Designing a minibinder against an isochorismatase-like protein

The target is an isochorismatase-like domain-containing protein from Pseudomonas fluorescens, possibly one domain of it. Its site comprises a strand, a helix and the loops around them. All structures and effects described here come from computation, not from experiment.

Target sequence: MHQALPIIDIQPSFTPPQWLIDGTRTLIGTLPSAATVERHDESKTPFQKQLGWHPAPDDDSLIQADRIFIKHGYAPSPQTIEFLQSLKVERVLVCGLQTDTCCLAAGFALFGRREQRQPYPHCAAH

Starting binder: MIVEIFLERALVILEERDGRLRARLYPMENGRPNYNKLKNDMTFPVEEKDEGYRFLMENFPEYFR

A model of the two together, with the target as the first chain:
Amino acid sequence: MHQALPIIDIQPSFTPPQWLIDGTRTLIGTLPSAATVERHDESKTPFQKQLGWHPAPDDDSLIQADRIFIKHGYAPSPQTIEFLQSLKVERVLVCGLQTDTCCLAAGFALFGRREQRQPYPHCAAH
Amino acid sequence: MIVEIFLERALVILEERDGRLRARLYPMENGRPNYNKLKNDMTFPVEEKDEGYRFLMENFPEYFR
């Protein structure tokens, strides 16, 4: 079975629990993996205005995945989605942080046409 | 394709077949999904994925932070 492991924002700014870090590290050696890193850019995603907090602008992944993608927003970048889809896997295991915004959105972003990979405009309207 | 999304309080499984997207919601208990307590099982056209996302967030808020 061909599987992939996208890893959403397991990075110091989000203070991940150790069990998530350790569990994710045991999986990356067995699956093609991509980690996202949120690096703050208020002009692109106004975390400070919206949440009163923001991740570091120079943060890094705690997970040494096969690929690492920097993002400046709640959804994974199109490059992240294109990489995952290029693997043509039967199963995708999404793990990471900020489950109500990033991980669930990342999972939904893997389906449908490429133009439908912009979920945060509709999330902002909520 | 099947996408399994492991969250703090839930496992969400998304599966597309014939242009339709199925979303299943299971509680996470003690770090493990409880496959016997399915909370939601819905299928919708894949073109309506944003509505499906919103439905889960609005109707099962106890499972999402």
């Amino acid at each position: 079975m061909h599987q992939a492991l996208p890893i959403i924002d397991i990075q110091p700014s989000f203070t991940p629990p150790q069990w998530l870090i350790d569990g994710t590290r045991t999986l990356i050696g067995t699956l093609p993996s991509a980690a996202t890193v949120e690096r703050h850019d208020e002009s692109k995603t106004p975390f400070q205005k919206q949440l009163g907090w923001h991740p570091a602008p120079d943060d890094d992944s705690l997970i040494q995945a096969d690929r690492i993608f920097i993002k400046h927003g709640y959804a994974p970048s199109p490059q992240t989605i294109e990489f995952l889809q290029s693997l043509k896997v039967e199963r995708v295991l999404v793990c990471g942080l900020q489950t109500d915004t990033c991980c669930l959105a990342a999972g939904f972003a893997l389906f449908g046409r490429r133009e439908q990979r912009q979920p945060y405009p509709h999330c902002a309207a909520h | 394709m099947i996408v399994e999304i492991f969250l703090e309080r839930a496992l969400v499984i998304l599966e597309e077949r014939d242009g339709r997207l199925r979303a299943r919601l299971y509680p996470m208990e003690n770090g493990r999904p409880n496959y016997n307590k399915l909370k939601n099982d819905m299928t919708f056209p894949v073109e309506e994925k944003d509505e499906g996302y919103r439905f889960l967030m609005e109707n099962f808020p106890e499972y999402f932070r």

Below, residues numbered up to 65 are the binder's and higher numbers are the target's. The binder's first strand pairs with the target backbone at Glu90, Val92 and Val94, while its sheet and helix cover Leu104, Gly107, Phe108 and Phe111. Each candidate is made from the template, the best design so far, and compared with it.

The first candidate is E4I+D50Y. Strand residue Glu4 forms a salt bridge with target Arg91 and touches Leu93; helix residue Asp50 has no steady contact. The pair is predicted to improve binding and becomes the template. Ile4 keeps the backbone pairing and packs against Arg91 and Leu93, while Tyr50 grazes Arg117, Pro119 and Tyr120. Nonpolar contact may outweigh the salt bridge, though neither mutation is isolated.

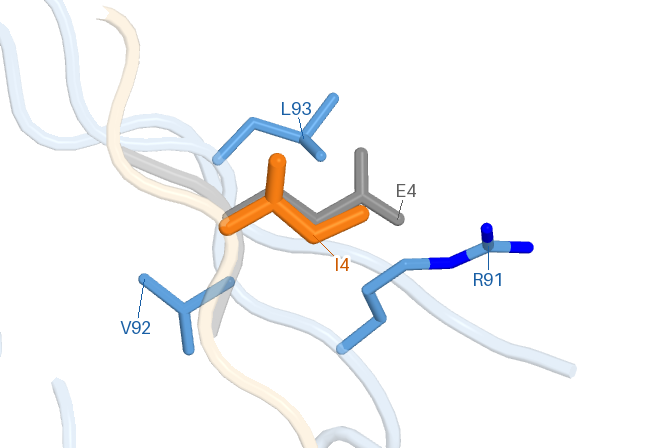
E4I beside target Arg91, Val92 and Leu93, with the old side chain gray, the new one orange and target residues blue. Dashes in these pictures mark polar contacts in a single prediction; the text goes by what most predictions agree on, which may be fewer bonds.

I4E+E8I+Y50D+Y53M reverses both mutations and also replaces Glu8, whose backbone bonds to target Thr99, and Tyr53, which lies against Leu104, Ala105 and Phe108. The result is a predicted loss. The salt bridge returns and Met53 keeps the tyrosine's partners, but Ile8 loses the Thr99 bond and neighboring strand residues lose packing, which may explain the cost.

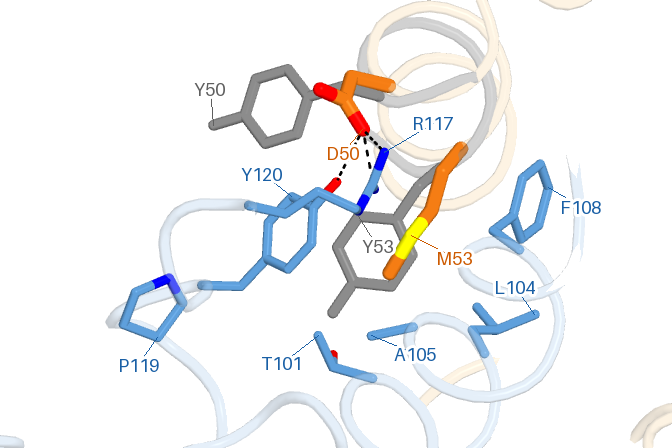
Y53M and Y50D near target Leu104, Phe108 and Tyr120.

Y53S+F64T removes two aromatic rings, Tyr53 from the target helix and Phe64 from Asp100 and Leu104. This is computed to be favorable and is carried forward. Ser53 retains only Phe108 and Thr64 brushes Thr99 and Asp100, while Met1 reaches Val92 and Val3 reaches Gly107. Smaller side chains perhaps let the binder settle closer.

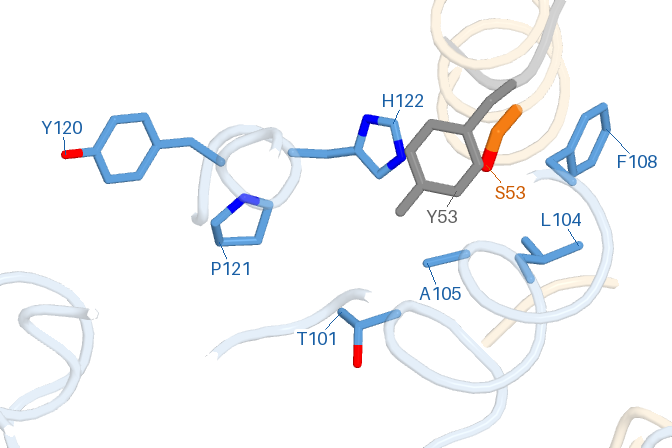
Y53S near target Leu104, Ala105 and Phe108.

M1A+L7G trims both ends of the pairing strand, where Met1 rests on target Val92, Leu110 and Phe111, and Leu7 on Thr99. It is predicted to impair binding. Both new residues make only glancing contact, the binder shifts, and Val3 and Ile5 leave Gly107. The longer side chains probably help hold the strand in place.

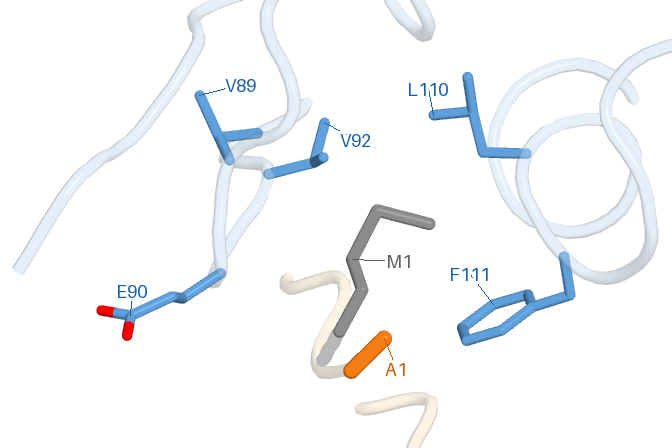
M1A near target Val92, Leu110 and Phe111.

In V3I+F6M, the residues replaced are Val3, nestled among target Val92, Gly107, Leu110 and Phe111, and Phe6, which lies on Leu93. A large predicted loss follows, with no reliable bound arrangement. An extra carbon may crowd position 3, or the ring at position 6 may be missed.

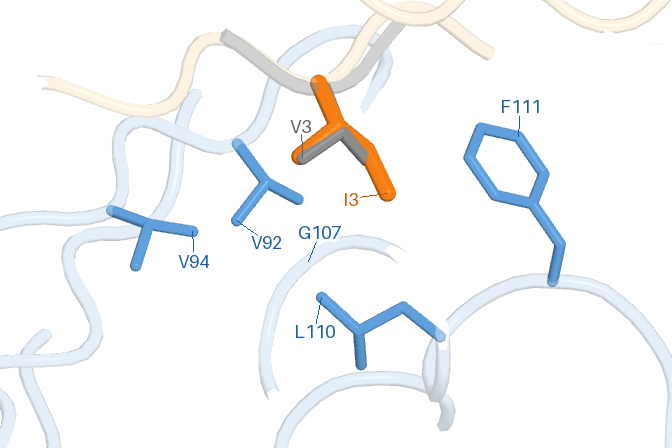
V3I among target Val92, Gly107, Leu110 and Phe111.

I2M+E8Q alters Ile2, which pairs with the target backbone and touches Arg91, and Glu8, now only skimming Thr99. A predicted gain makes this the template. Both positions keep their contacts, so the cause is unclear. Elsewhere, Thr64 gains backbone hydrogen bonds with Thr99 and Asp100, and Arg65 meets Asp100.

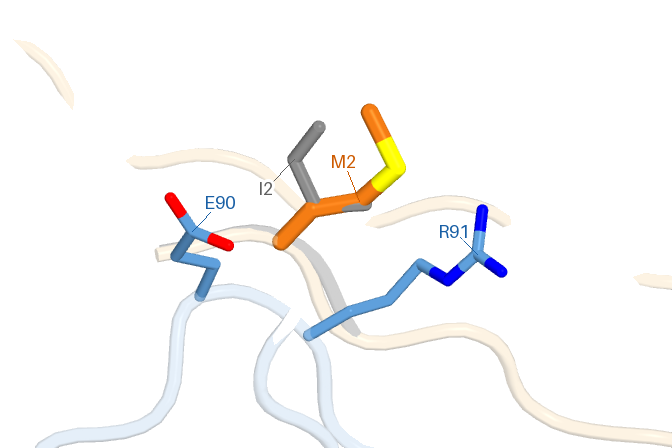
I2M beside target Glu90 and Arg91.

L14F+Y50F concerns Leu14, which covers target Gly107, Phe108 and Phe111, and Tyr50, by now seated against Phe108, Ala109 and the Arg117 to Pro119 loop. The pair is computed to be strongly unfavorable, and no dependable complex emerges. A ring may not fit at position 14, although the missing tyrosine hydroxyl could also matter.

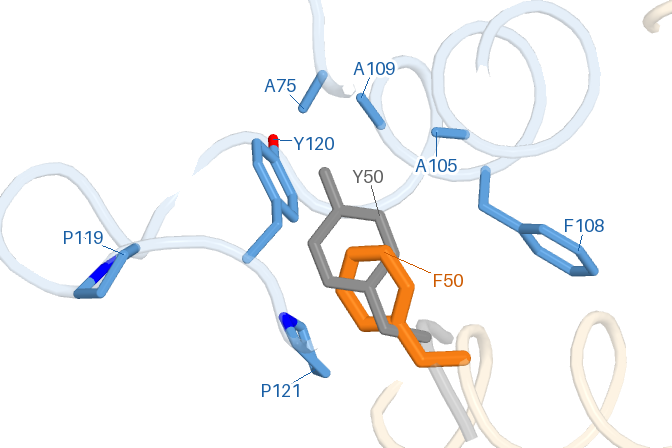
Y50F near target Phe108, Ala109 and Pro119.

I4E+K49I+Y50E takes Ile4 off Arg91 and Leu93, Tyr50 from its seat, and Lys49 from Phe108, Phe111 and Gln116. Lys49 also hydrogen bonds to the target backbone at Phe111 and Arg113. The predicted loss is large. Ile49 keeps only Phe108, and Glu50 moves to Tyr120 and Pro121. Salt bridges from Glu4 to Arg91 and Glu16 to Arg113 apparently cannot compensate for the lost packing and hydrogen bonds.

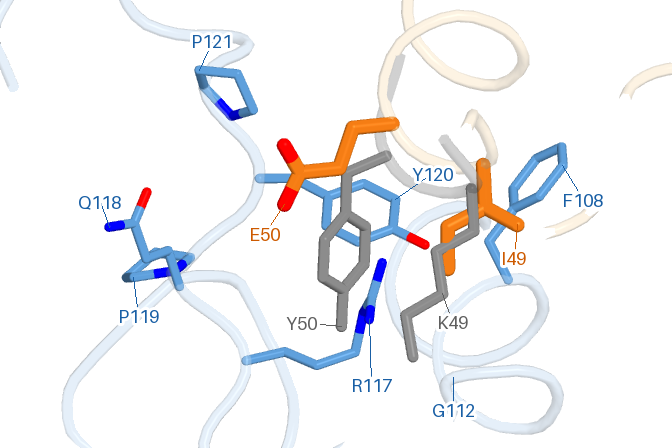
K49I and Y50E near target Phe108, Pro119 and Tyr120.

M2I+L11I+E16M+R65L changes Met2 beside target Arg91, Leu11 with no steady contact, Glu16 on Phe111 and Arg65 on Asp100. The set is predicted to improve binding and is kept. Ile2 preserves the backbone pairing, Ile11 stays clear of the target, Met16 lies on Phe111, and Leu65 adds His126. Methionine plausibly suits an aromatic neighbor better than glutamate does, but the credit cannot be assigned.

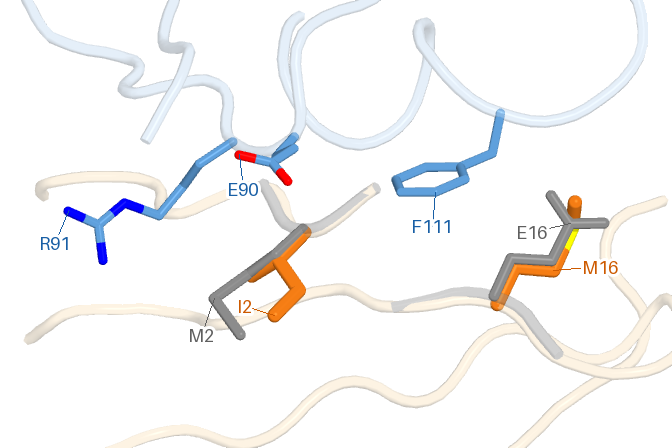
M2I and E16M with target Glu90, Arg91 and Phe111.

F6L+L21Q+F44H+K49H replaces Phe6, on target Leu93, and three residues touching Phe108: Leu21, Phe44 and the hydrogen-bonding Lys49. It is predicted to impair binding severely, leaving no trustworthy placement. Polar groups probably sit poorly against Phe108, and histidine may lack the lysine's reach.

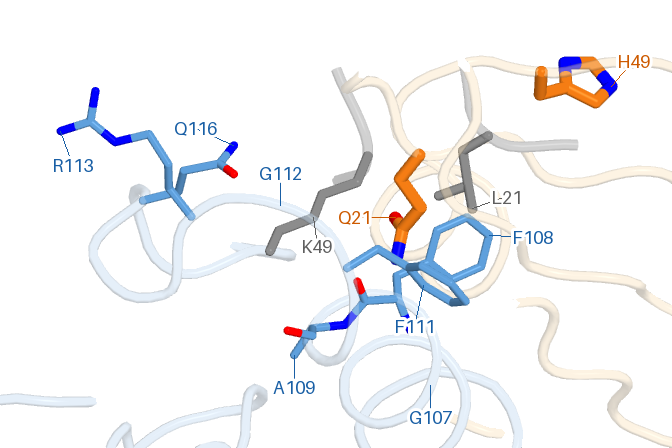
K49H and L21Q, laid onto the template's pose, near target Phe108, Phe111 and Gln116.

L14K+E15L acts on the second strand, where Leu14 covers Gly107, Phe108 and Phe111, and Glu15 hardly reaches Phe111. This is computed to be highly unfavorable, and the binding arrangement becomes uncertain. Burying a charge against two target rings is a likely cause.

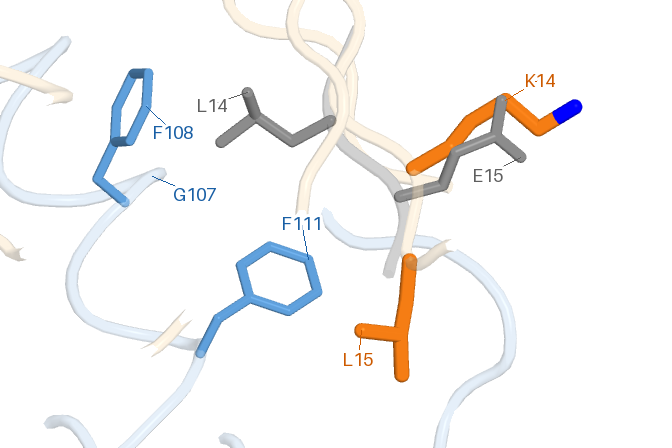
L14K and E15L, laid onto the template's pose, near target Gly107, Phe108 and Phe111.

I5W+Q8L replaces Ile5, enclosed by target Val94, Cys103, Leu104, Gly107 and Phe108, and Gln8, which grazes Thr99. The outcome is a large predicted loss without a credible complex. Tryptophan is probably too bulky for this space between the target's strand and helix.

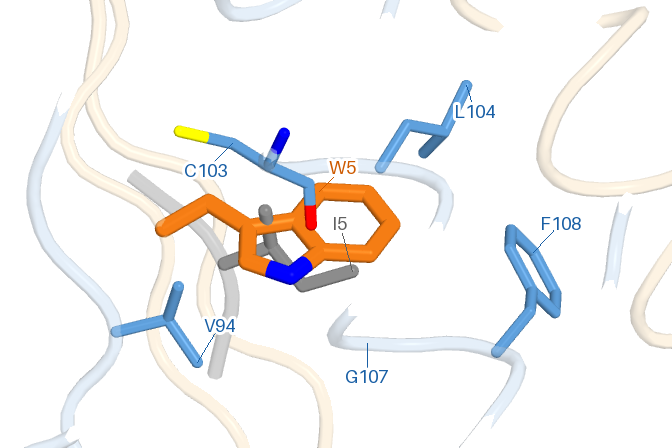
I5W among target Val94, Cys103, Leu104, Gly107 and Phe108.

Q8K+F44L+L65M changes Gln8 near target Thr99, Phe44 on Phe108, and Leu65 on Asp100 and His126. The combination is computed to be favorable and becomes the template. Lys8 still only skims Thr99, Leu44 has no steady contact, and Met65 keeps Asp100. Binder Ala23 now meets Phe108 and Lys49 meets Ala109, suggesting a repacking around the target helix.

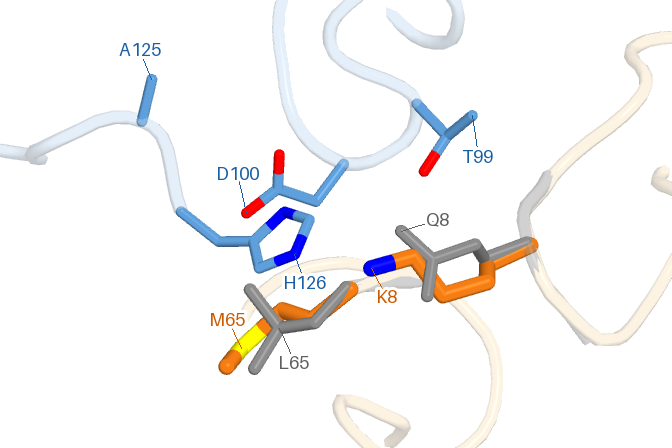
L65M and Q8K near target Thr99, Asp100 and His126.

K8I+Y50D+S53F involves Lys8 near Thr99, Tyr50 on Ala105, Phe108, Ala109 and Pro119, and Ser53, which now touches Leu104 and Phe108 and hydrogen bonds to Tyr120. Binding is predicted to be greatly impaired. Ile8 and Asp50 make no steady contact. Phe53 packs broadly but cannot form the hydrogen bond, and Ile5 and Ala23 leave Phe108. The ring may prop the surfaces apart, though losing Tyr50 could suffice.

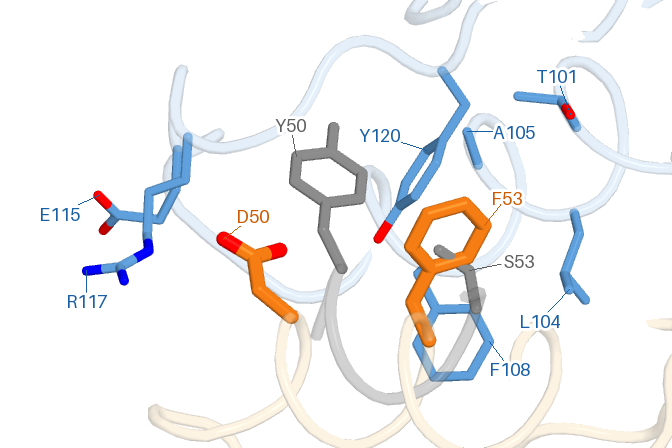
S53F and Y50D near target Leu104, Phe108 and Tyr120.

I5T+K8G+Y50L+M57V alters the enclosed Ile5, the peripheral Lys8, Tyr50 on the target helix, and Met57, which reaches Asp100, Tyr120 and Cys123. This brings a large predicted loss, with no well-defined pose. Every side chain shrinks, probably leaving gaps, and threonine puts a hydroxyl in nonpolar surroundings.

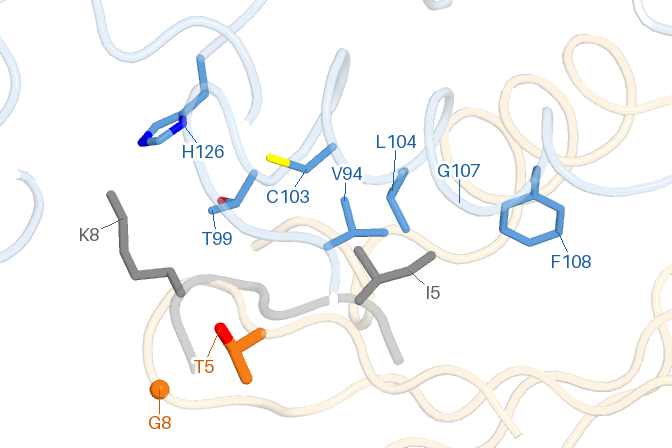
I5T and K8G, laid onto the template's pose, near target Val94, Thr99 and Leu104.

I4E+K8I+Y50D+M65R exchanges Ile4 on Arg91 and Leu93, Lys8 near Thr99, Tyr50 on the target helix, and Met65 on Asp100. It is computed to be strongly unfavorable. Glu4 and Arg65 form salt bridges with Arg91 and Asp100, but Asp50 loses steady contact and Lys49 loses its backbone bonds to Ala109 and Arg113. Peripheral charge pairs again seem a poor substitute.

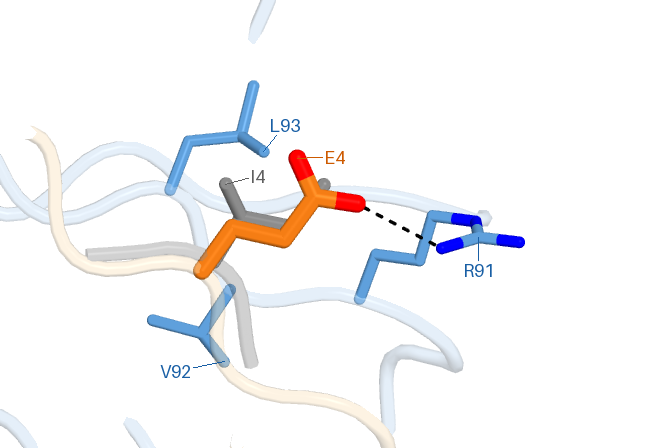
I4E beside target Arg91, Val92 and Leu93.

The best design overall is the template left by Q8K+F44L+L65M. Relative to the start it carries E4I+E8K+L11I+E16M+F44L+D50Y+Y53S+F64T+R65M, a large predicted gain with a confidently modelled interface.

Final binder: MIVIIFLKRAIVILEMRDGRLRARLYPMENGRPNYNKLKNDMTLPVEEKYEGSRFLMENFPEYTM

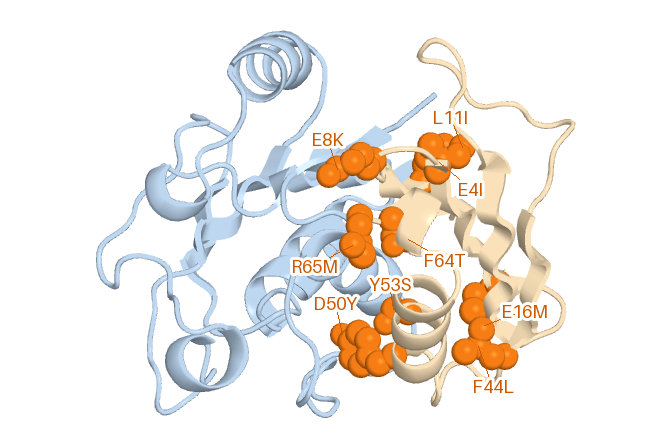
The final complex, target pale blue and binder pale orange, with side chains that differ from the start as orange spheres.

Because mutations came in groups, preferences at single positions remain inferences. The predictions favor a binder strand paired with target Glu90, Val92 and Val94, with Val3 and Ile5 fitted against the target helix, Ile4 and Phe6 over Leu93, and Met1 and Leu7 at the ends. Around target Phe108 and Phe111 they favor medium nonpolar side chains such as Leu14, Met16 and Leu21.

On the binder helix, they favor Lys49 bonding to the target backbone, Tyr50 between Phe108 and Pro119, a small Ser53 beside Tyr120, and a long Met57, with Thr64 near Asp100. They disfavor added bulk or polarity in the nonpolar center, acids at position 50, and giving up packing for salt bridges at the rim.